An isoleucine sits exposed on a strand of small ribosomal subunit protein bS6 from Spirochaetota, offering a nonpolar side chain among largely polar neighbours. The surrounding strands and an adjacent helix form the target site for a nanobody (VHH). Every structure here is computed, and every verdict on binding is a prediction drawn from the modelled interface, not a measurement.

Target sequence: MRDYEFTVIFDANEEKTTAGLELVTQAFAEKGVIITKQDDMGVRTLAYLIKKQDKGHYVYFELQADPADIKGYEKQFLLAPQILKFLFVKKEIHAPKKKD

Starting nanobody: QVQLQESGGGLVQPGGSLRLSCAASGFTVNDYIMSWVRQAPGEGREWVSSILPGSDKTYYADSVKGRFTIARDNVKNTLYLLMDSLKSDDTAVYYCARIPQIGETASWGQGTQVTVSS

Predicted structure:
């Protein structure tokens, strides 16, 4: 189990945003991903077109997940029409008391 | 206001049983993915079990399969974890978690201590 940041951009259509979030959170529940933070950042204008869309619905997560499962999520989410773009970023392993 | 309150923890001998409860207010449990997560002293958080909204689909960590059962009671708006065949490795604080929908934040209870001691 490692800490990740996960940003996902859904199709801004409300039904597709809802369906996309359900797809993501259900995939996480099936593999025991722990969502430690979820921030709904709302609809935003994209800096460039993605799948011919100029807007997307951004959601940011902090997760605890098994690194072995990340490639499986990436393959699944790439195929999802409700997801415009996503990124997993592995967080550094630092104990809080080692922060300076 | 969303609130989650765990209870039912305690001291139990190996092989014993406990039922944990997570009383919820401010939302309907059956509308959400609900999870149990535990944390042993000096350890990271460990996912235990999840239940999907509006269904009987449940998922378990390998370490608890066949011994633990997640359930909900929609009348009492309460999530349960039924724990059988408890082992010393099950000693932890157990937390109930609500997986947020659009526009919501993650919600956790305060936890309930389970201690399995021979």
């Amino acid at each position: 189990m490692r800490d990740y940041e996960f940003t996902v951009i859904f199709d801004a259509n409300e039904e597709k945003t809802t369906a996309g979030l359900e797809l993501v959170t259900q995939a996480f529940a099936e593999k025991g991903v722990i969502i430690t933070k979820q921030d709904d950042m709302g609809v935003r204008t994209l800096a460039y077109l993605i799948k011919k869309q100029d807007k997307g619905h951004y959601v940011y997560f902090e997760l605890q997940a098994d690194p072995a499962d990340i490639k499986g999520y990436e393959k699944q989410f790439l195929l999802a029409p409700q997801i415009l773009k996503f990124l997993f970023v592995k967080k550094e392993i630092h104990a809080p008391k080692k922060k300076d | 206001q969303v609130q989650l309150q765990e209870s039912g923890g305690g001291l139990v001998q190996p092989g014993g049983s406990l039922r944990l409860s997570c009383a919820a207010s401010g939302f309907t449990v059956n509308d959400y993915i609900m999870s149990w997560v535990r944390q042993a002293p000096g350890e990271g958080r460990e996912w235990v079990s999840s239940i999907l909204p509006g269904s009987d689909k449940t998922y378990y960590a390998d370490s608890v399969k066949g011994r633990f059962t997640i359930a909900r009671d929609n009348v009492k708006n309460t999530l349960y974890l039924l724990m059988d065949s408890l082992k010393s490795d099950d000693t932890a604080v157990y937390y109930c978690a609500r997986i947020p929908q659009i526009g919501e934040t993650a919600s956790w209870g305060q936890g309930t201590q389970v201690t399995v001691s021979s």

At the start, the binder's framework residues V37, W47 and W108 gather around that isoleucine, target I34. The binder's CDR1 and CDR2 loops face the helix, while CDR3 spans helix and strands. Each step mutates the parent sequence, meaning the best design so far. Mutations are always in the binder, and target residues are marked as such.

Step 1 combines S50M, Y59R and I99V, and the result is expected to be a much weaker binder. In the parent sequence, S50 grazes target A29, Y59 lies against target E30, and I99 bridges target T25 and I35. The variant has no reliable pose, so the loss cannot be traced to one contact.

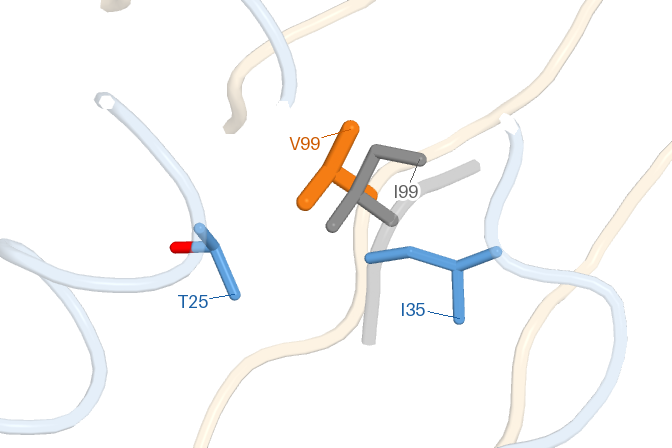
I99V beside target T25 and I35, with the old side chain gray, the new one orange and target residues blue. The close-ups each come from a single predicted structure, whose polar contacts are dashed; the text goes by what most predictions agree on, which may be fewer bonds.

Step 2 tries I33F, S50V and Y59H, also giving a much weaker predicted binder. I33 in CDR1 normally rests on target T25 and A29. Phenylalanine might crowd the helix there, but the variant cannot be placed with confidence, and either CDR2 mutation could be responsible.

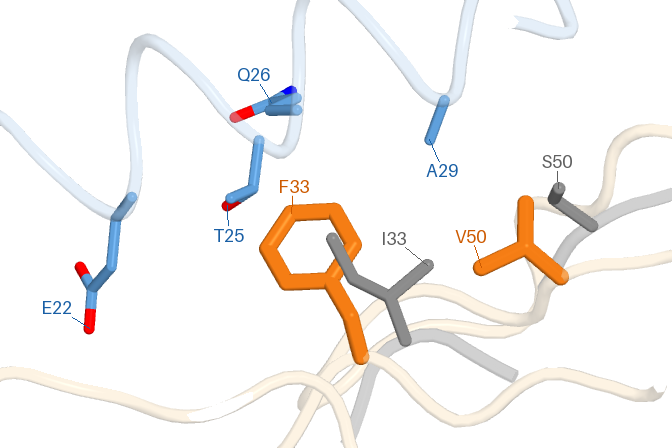
I33F and S50V with target E22, T25, Q26 and A29.

Step 3 makes P53R, which is expected to yield a stronger binder. The CDR2 proline has no lasting contact with the target, whereas arginine forms a salt bridge with target E22. Its long, positive side chain probably helps by reaching a charge that proline cannot. P53R joins the parent sequence.

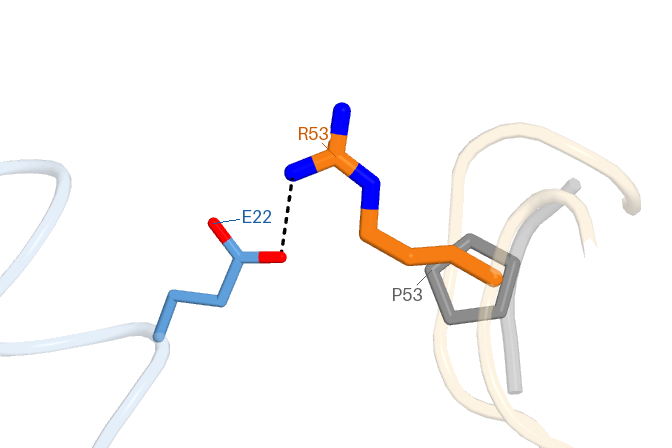
P53R with target E22.

Step 4 brings I33N, P100G and Q101G, and the prediction is a stronger binder. Where I33 packs against target T25 and Q26, asparagine only brushes them. In CDR3, G100 replaces proline's packing on target Q38 with a backbone hydrogen bond, while position 101 stays marginal. Nearby I102 gains target T18 and loses target H57. Glycine is flexible and has the backbone NH that proline lacks, which may let the loop settle against the strand, though no mutation is tested alone. All three are carried forward.

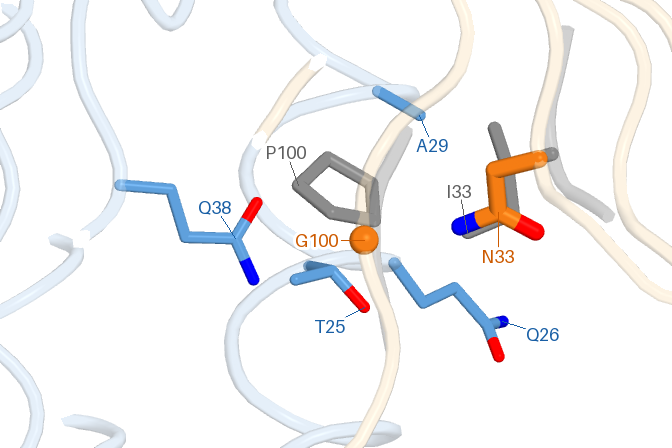
I33N and P100G with target T25, Q26, A29 and Q38.

Step 5, with R53L, Y59L and G101S, is expected to produce a far weaker binder. Leucine cannot keep R53's salt bridge to target E22, and Y59's ring is removed from target A29 and E30. Either loss could matter, but no dependable pose emerges.

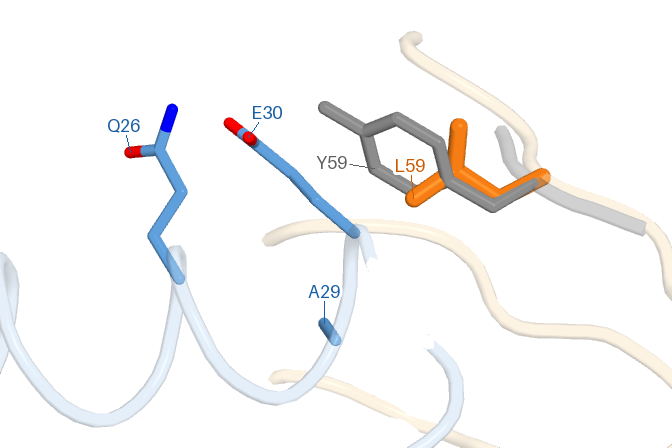
Y59L laid onto the earlier design's pose, near target Q26, A29 and E30.

Step 6 pairs Y59N with G101L, and a much weaker binder is predicted. Asparagine offers less surface than tyrosine to target A29 and E30, while leucine adds bulk where glycine skims target L21 and Q38. With the placement uncertain, both explanations remain open.

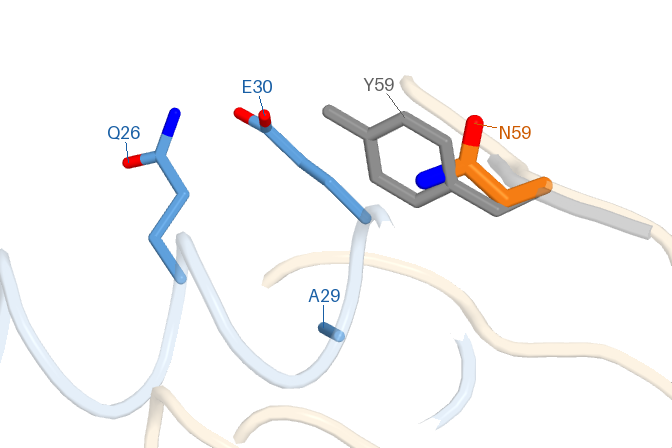
Y59N overlaid on the earlier pose, with target Q26, A29 and E30.

Step 7 introduces S50G and G100N, for an expected binder far weaker than the parent sequence. S50 has little contact with target A29 to lose, but G100 hydrogen-bonds to target Q38. Asparagine may disfavor the backbone shape this requires, although no trustworthy pose confirms it.

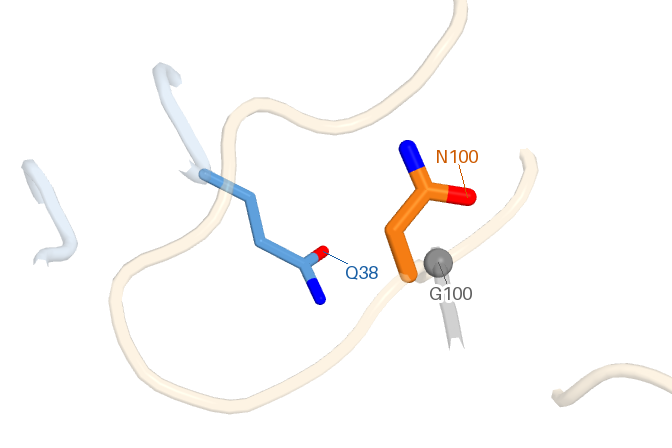
G100N superimposed on the earlier pose, beside target Q38.

Step 8 makes Y59M alone, and it is expected to be a much weaker binder. Tyrosine's packing on target A29 and E30 gives way to an unresolved pose. Methionine is hydrophobic but flexible, so the helix seems to call for something more specific, perhaps tyrosine's flat ring or its hydroxyl. This could also account for the earlier variants that replace Y59.

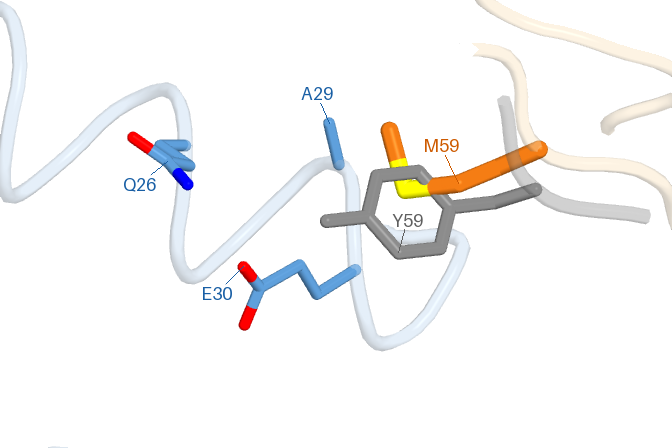
Y59M with target Q26, A29 and E30.

In step 9, S50V, Y59K and G103K together give a far weaker predicted binder. Lysine at 59 might seem a match for target E30, but it costs the tyrosine packing. G103K also puts a long side chain where the backbone bonds to target D40. No convincing pose separates these effects from that of S50V.

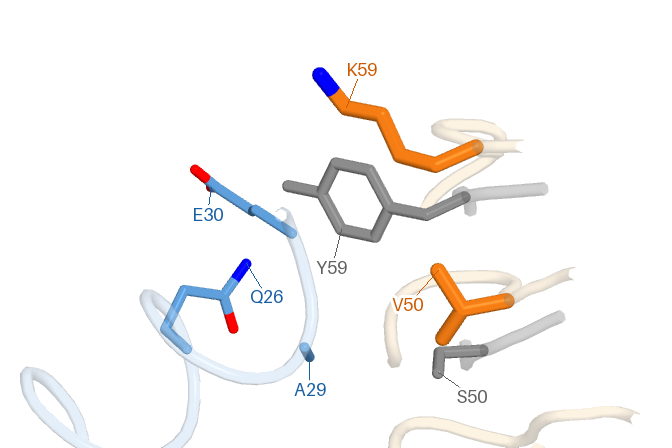
Y59K and S50V near target Q26, A29 and E30.

Step 10 combines T105S and A106V in CDR3, and the result is expected to be a stronger binder. Beforehand, both positions only skim the strand. Now S105 hydrogen-bonds to the backbone of target Q38, while V106 packs against target I35, K37 and Q38 and bonds to that glutamine through its own backbone. Valine's branched side chain favors an extended conformation, which plausibly suits lying along a strand. Both mutations enter the parent sequence.

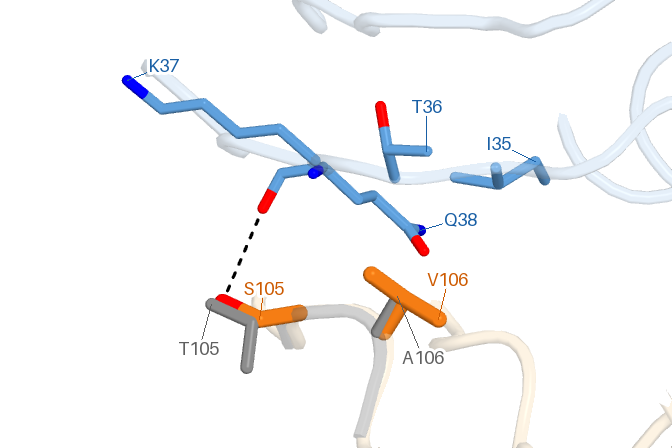
A106V and T105S with target I35, T36, K37 and Q38.

Step 11 tests N33D, I102L and S105G, and the expectation is a much weaker binder. Position 33 remains peripheral. L102 keeps target T17 but loses target T18 and L21, and G105 lacks the hydroxyl that bonds to target Q38. Elsewhere, R45's packing on target I34, R53's salt bridge and V106's backbone bond all disappear, suggesting that the combination disturbs the whole interface.

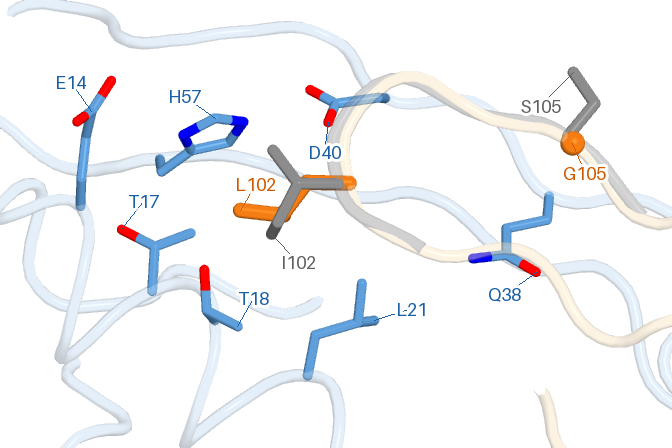
I102L and S105G with target residues including T17, T18, L21 and Q38.

Step 12 makes S50L and I102S, which are expected to leave a far weaker binder. Small, polar serine is unlikely to replace isoleucine against target T17, T18 and L21, and leucine may crowd target A29. Both are inferences, since the variant finds no clear pose.

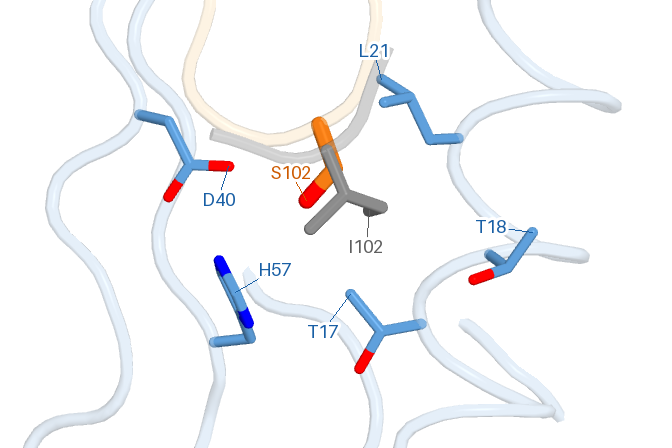
I102S laid onto the earlier pose, among target T17, T18, L21, D40 and H57.

Step 13 applies V106A, and a much weaker binder is expected. Alanine only grazes target I35 and Q38, losing both valine's packing and its backbone hydrogen bond. Because S105 is still present, this isolates the valine's importance. It also suggests that a side chain can hold its own backbone in position to bond.

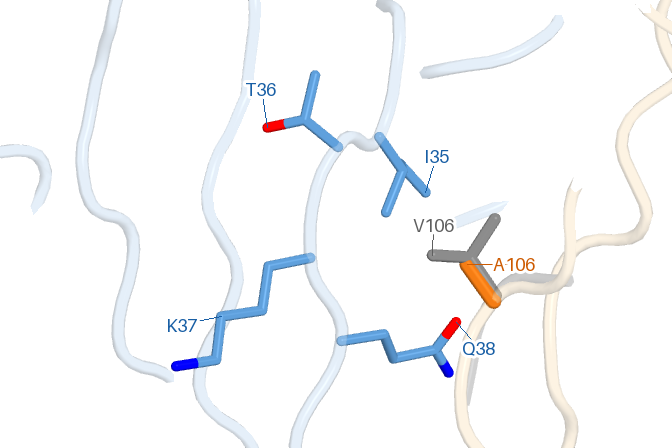
V106A beside target I35, T36, K37 and Q38.

Step 14 changes CDR3 with I99H, G100S and G101W, giving a far weaker predicted binder. A polar ring replaces the isoleucine on target T25 and I35, and both glycines near target Q38 acquire side chains. Crowding or lost flexibility is plausible, but the pose is too uncertain to say.

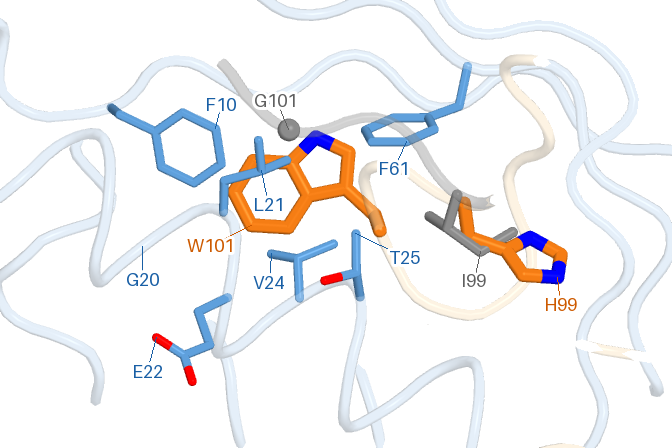
G101W and I99H overlaid on the earlier pose, with target residues including L21, V24 and T25.

Step 15 is the single mutation I102F, expected to make a much weaker binder. Isoleucine contacts target T17, T18 and L21, whereas phenylalanine contacts target L21, D40 and V59. The ring finds new partners but gives up part of the helix, so shape appears to matter here beyond hydrophobicity.

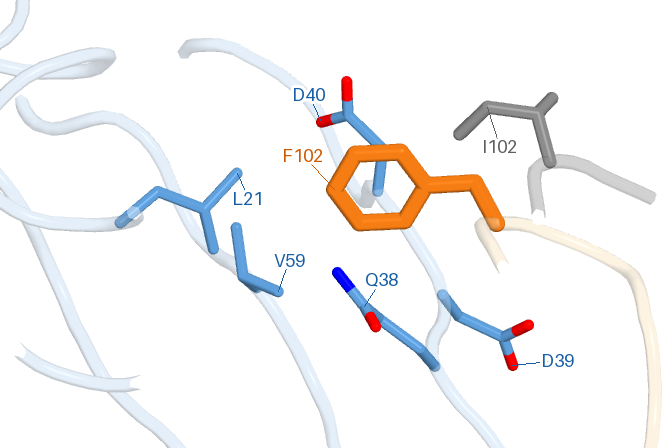
I102F with the old binder laid onto the new pose, near target L21, D40 and V59.

Step 16 joins S105P to V106A, and the prediction is a far weaker binder. Proline removes the hydroxyl that bonds to target Q38, and no reliable pose remains. Since V106A is costly by itself, proline's share is unclear.

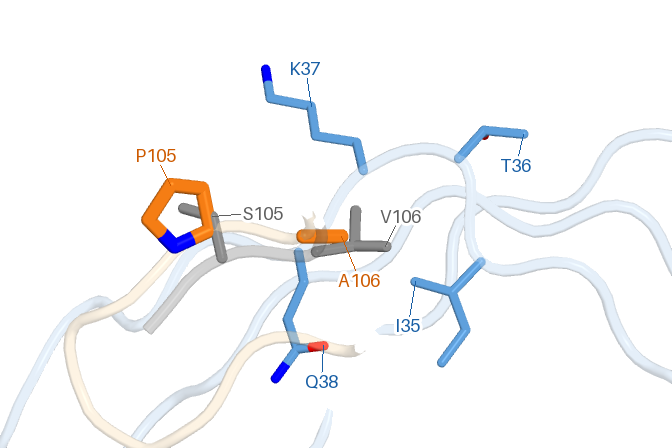
V106A and S105P with target I35 through Q38.

With G103R, S105L and V106Y, step 17 is expected to give a much weaker binder. Each mutation enlarges a residue in the stretch that hydrogen-bonds to target Q38 and D40. The bulk may hold the loop off the strand, though the variant cannot be confidently positioned.

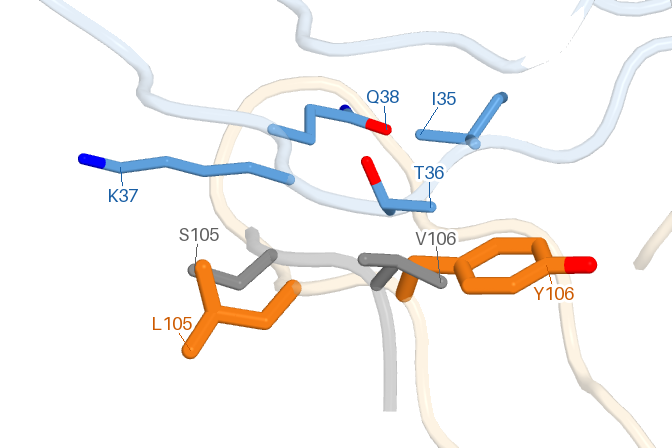
V106Y and S105L with target I35 through Q38.

Step 18 pairs L52S with V106H, and a far weaker binder is predicted. Serine retains little of leucine's contact with target Q26. H106 packs on target I35 and bonds to its backbone, but loses target K37 and Q38. New hydrogen bonds also link N33 to target T25 and Y59 to target Q26. These evidently do not compensate, perhaps because polar groups must give up bonds to water to form them.

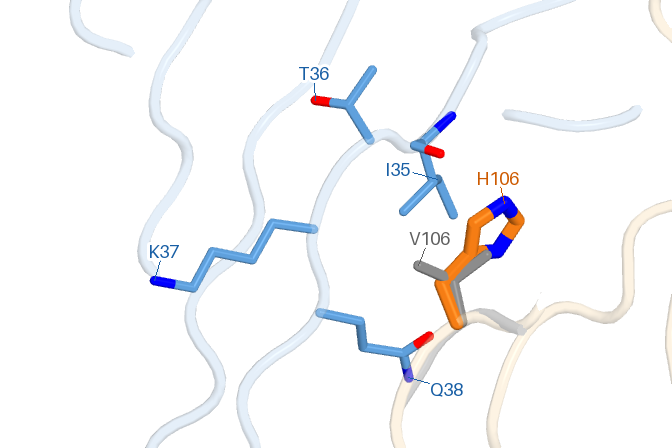
V106H beside target I35, T36, K37 and Q38.

Step 19 makes L52D, which is expected to be a much weaker binder. Aspartate scarcely reaches target Q26, the pose shifts, and R45 no longer packs on target I34. As with serine, lost nonpolar packing is a likely cause, and a negative charge may also sit poorly near target E22 and E30.

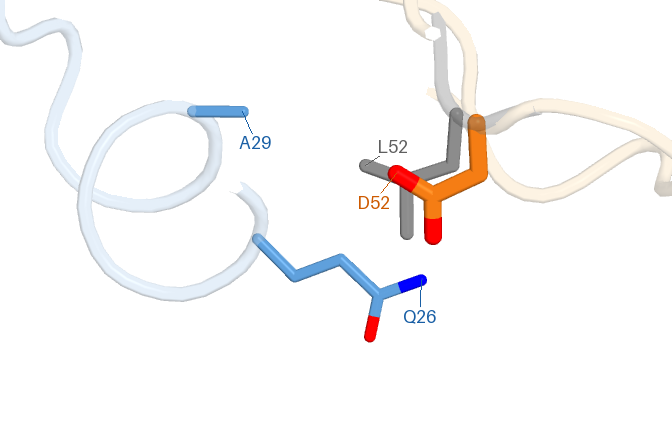
L52D with target Q26 and A29.

The best design overall is the parent sequence established in step 10, carrying I33N, P53R, P100G, Q101G, T105S and A106V. It is expected to be a much stronger binder than the starting nanobody, and its interface is modelled with confidence.

Final sequence: QVQLQESGGGLVQPGGSLRLSCAASGFTVNDYNMSWVRQAPGEGREWVSSILRGSDKTYYADSVKGRFTIARDNVKNTLYLLMDSLKSDDTAVYYCARIGGIGESVSWGQGTQVTVSS

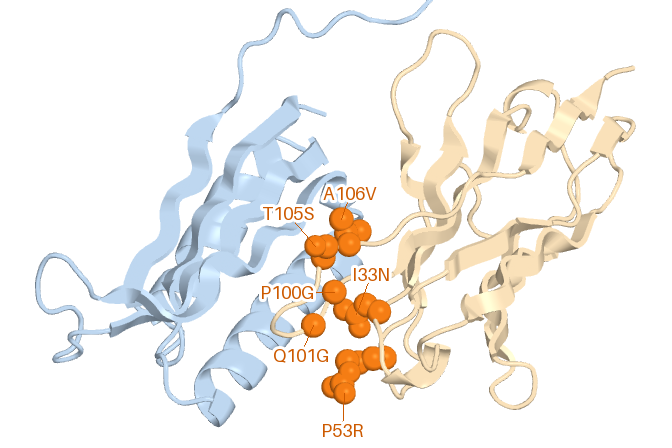
The whole final complex, with the target pale blue, the binder pale orange and side chains that differ from the start as orange spheres.

For this target, the predictions favor a binder that engages strands and helix together. Framework V37, R45, W47 and W108 surround target I34, with R45 also bonding to target Q64, although no step varies them. Along the helix, the favored residues are a positive R53 for target E22, a nonpolar L52 for target Q26, tyrosine at 59 for target A29 and E30, and a branched I102 for target T17, T18 and L21. I99 links the two surfaces at target T25 and I35.

Along the strands, the predictions favor a CDR3 that approaches closely. G100, E104 and V106 use their backbones to bond to target Q38, S105 adds a side-chain bond, and G103 bonds to target D40. Valine at 106 also supplies packing on target I35, K37 and Q38.

The clearest things to avoid, each isolated by a single mutation, are methionine at 59, aspartate at 52, phenylalanine at 102 and alanine at 106. Combined mutations also argue, less firmly, against changing S50 or enlarging the small CDR3 residues. In these models, a new contact is worth having chiefly when the existing packing and backbone bonds largely survive.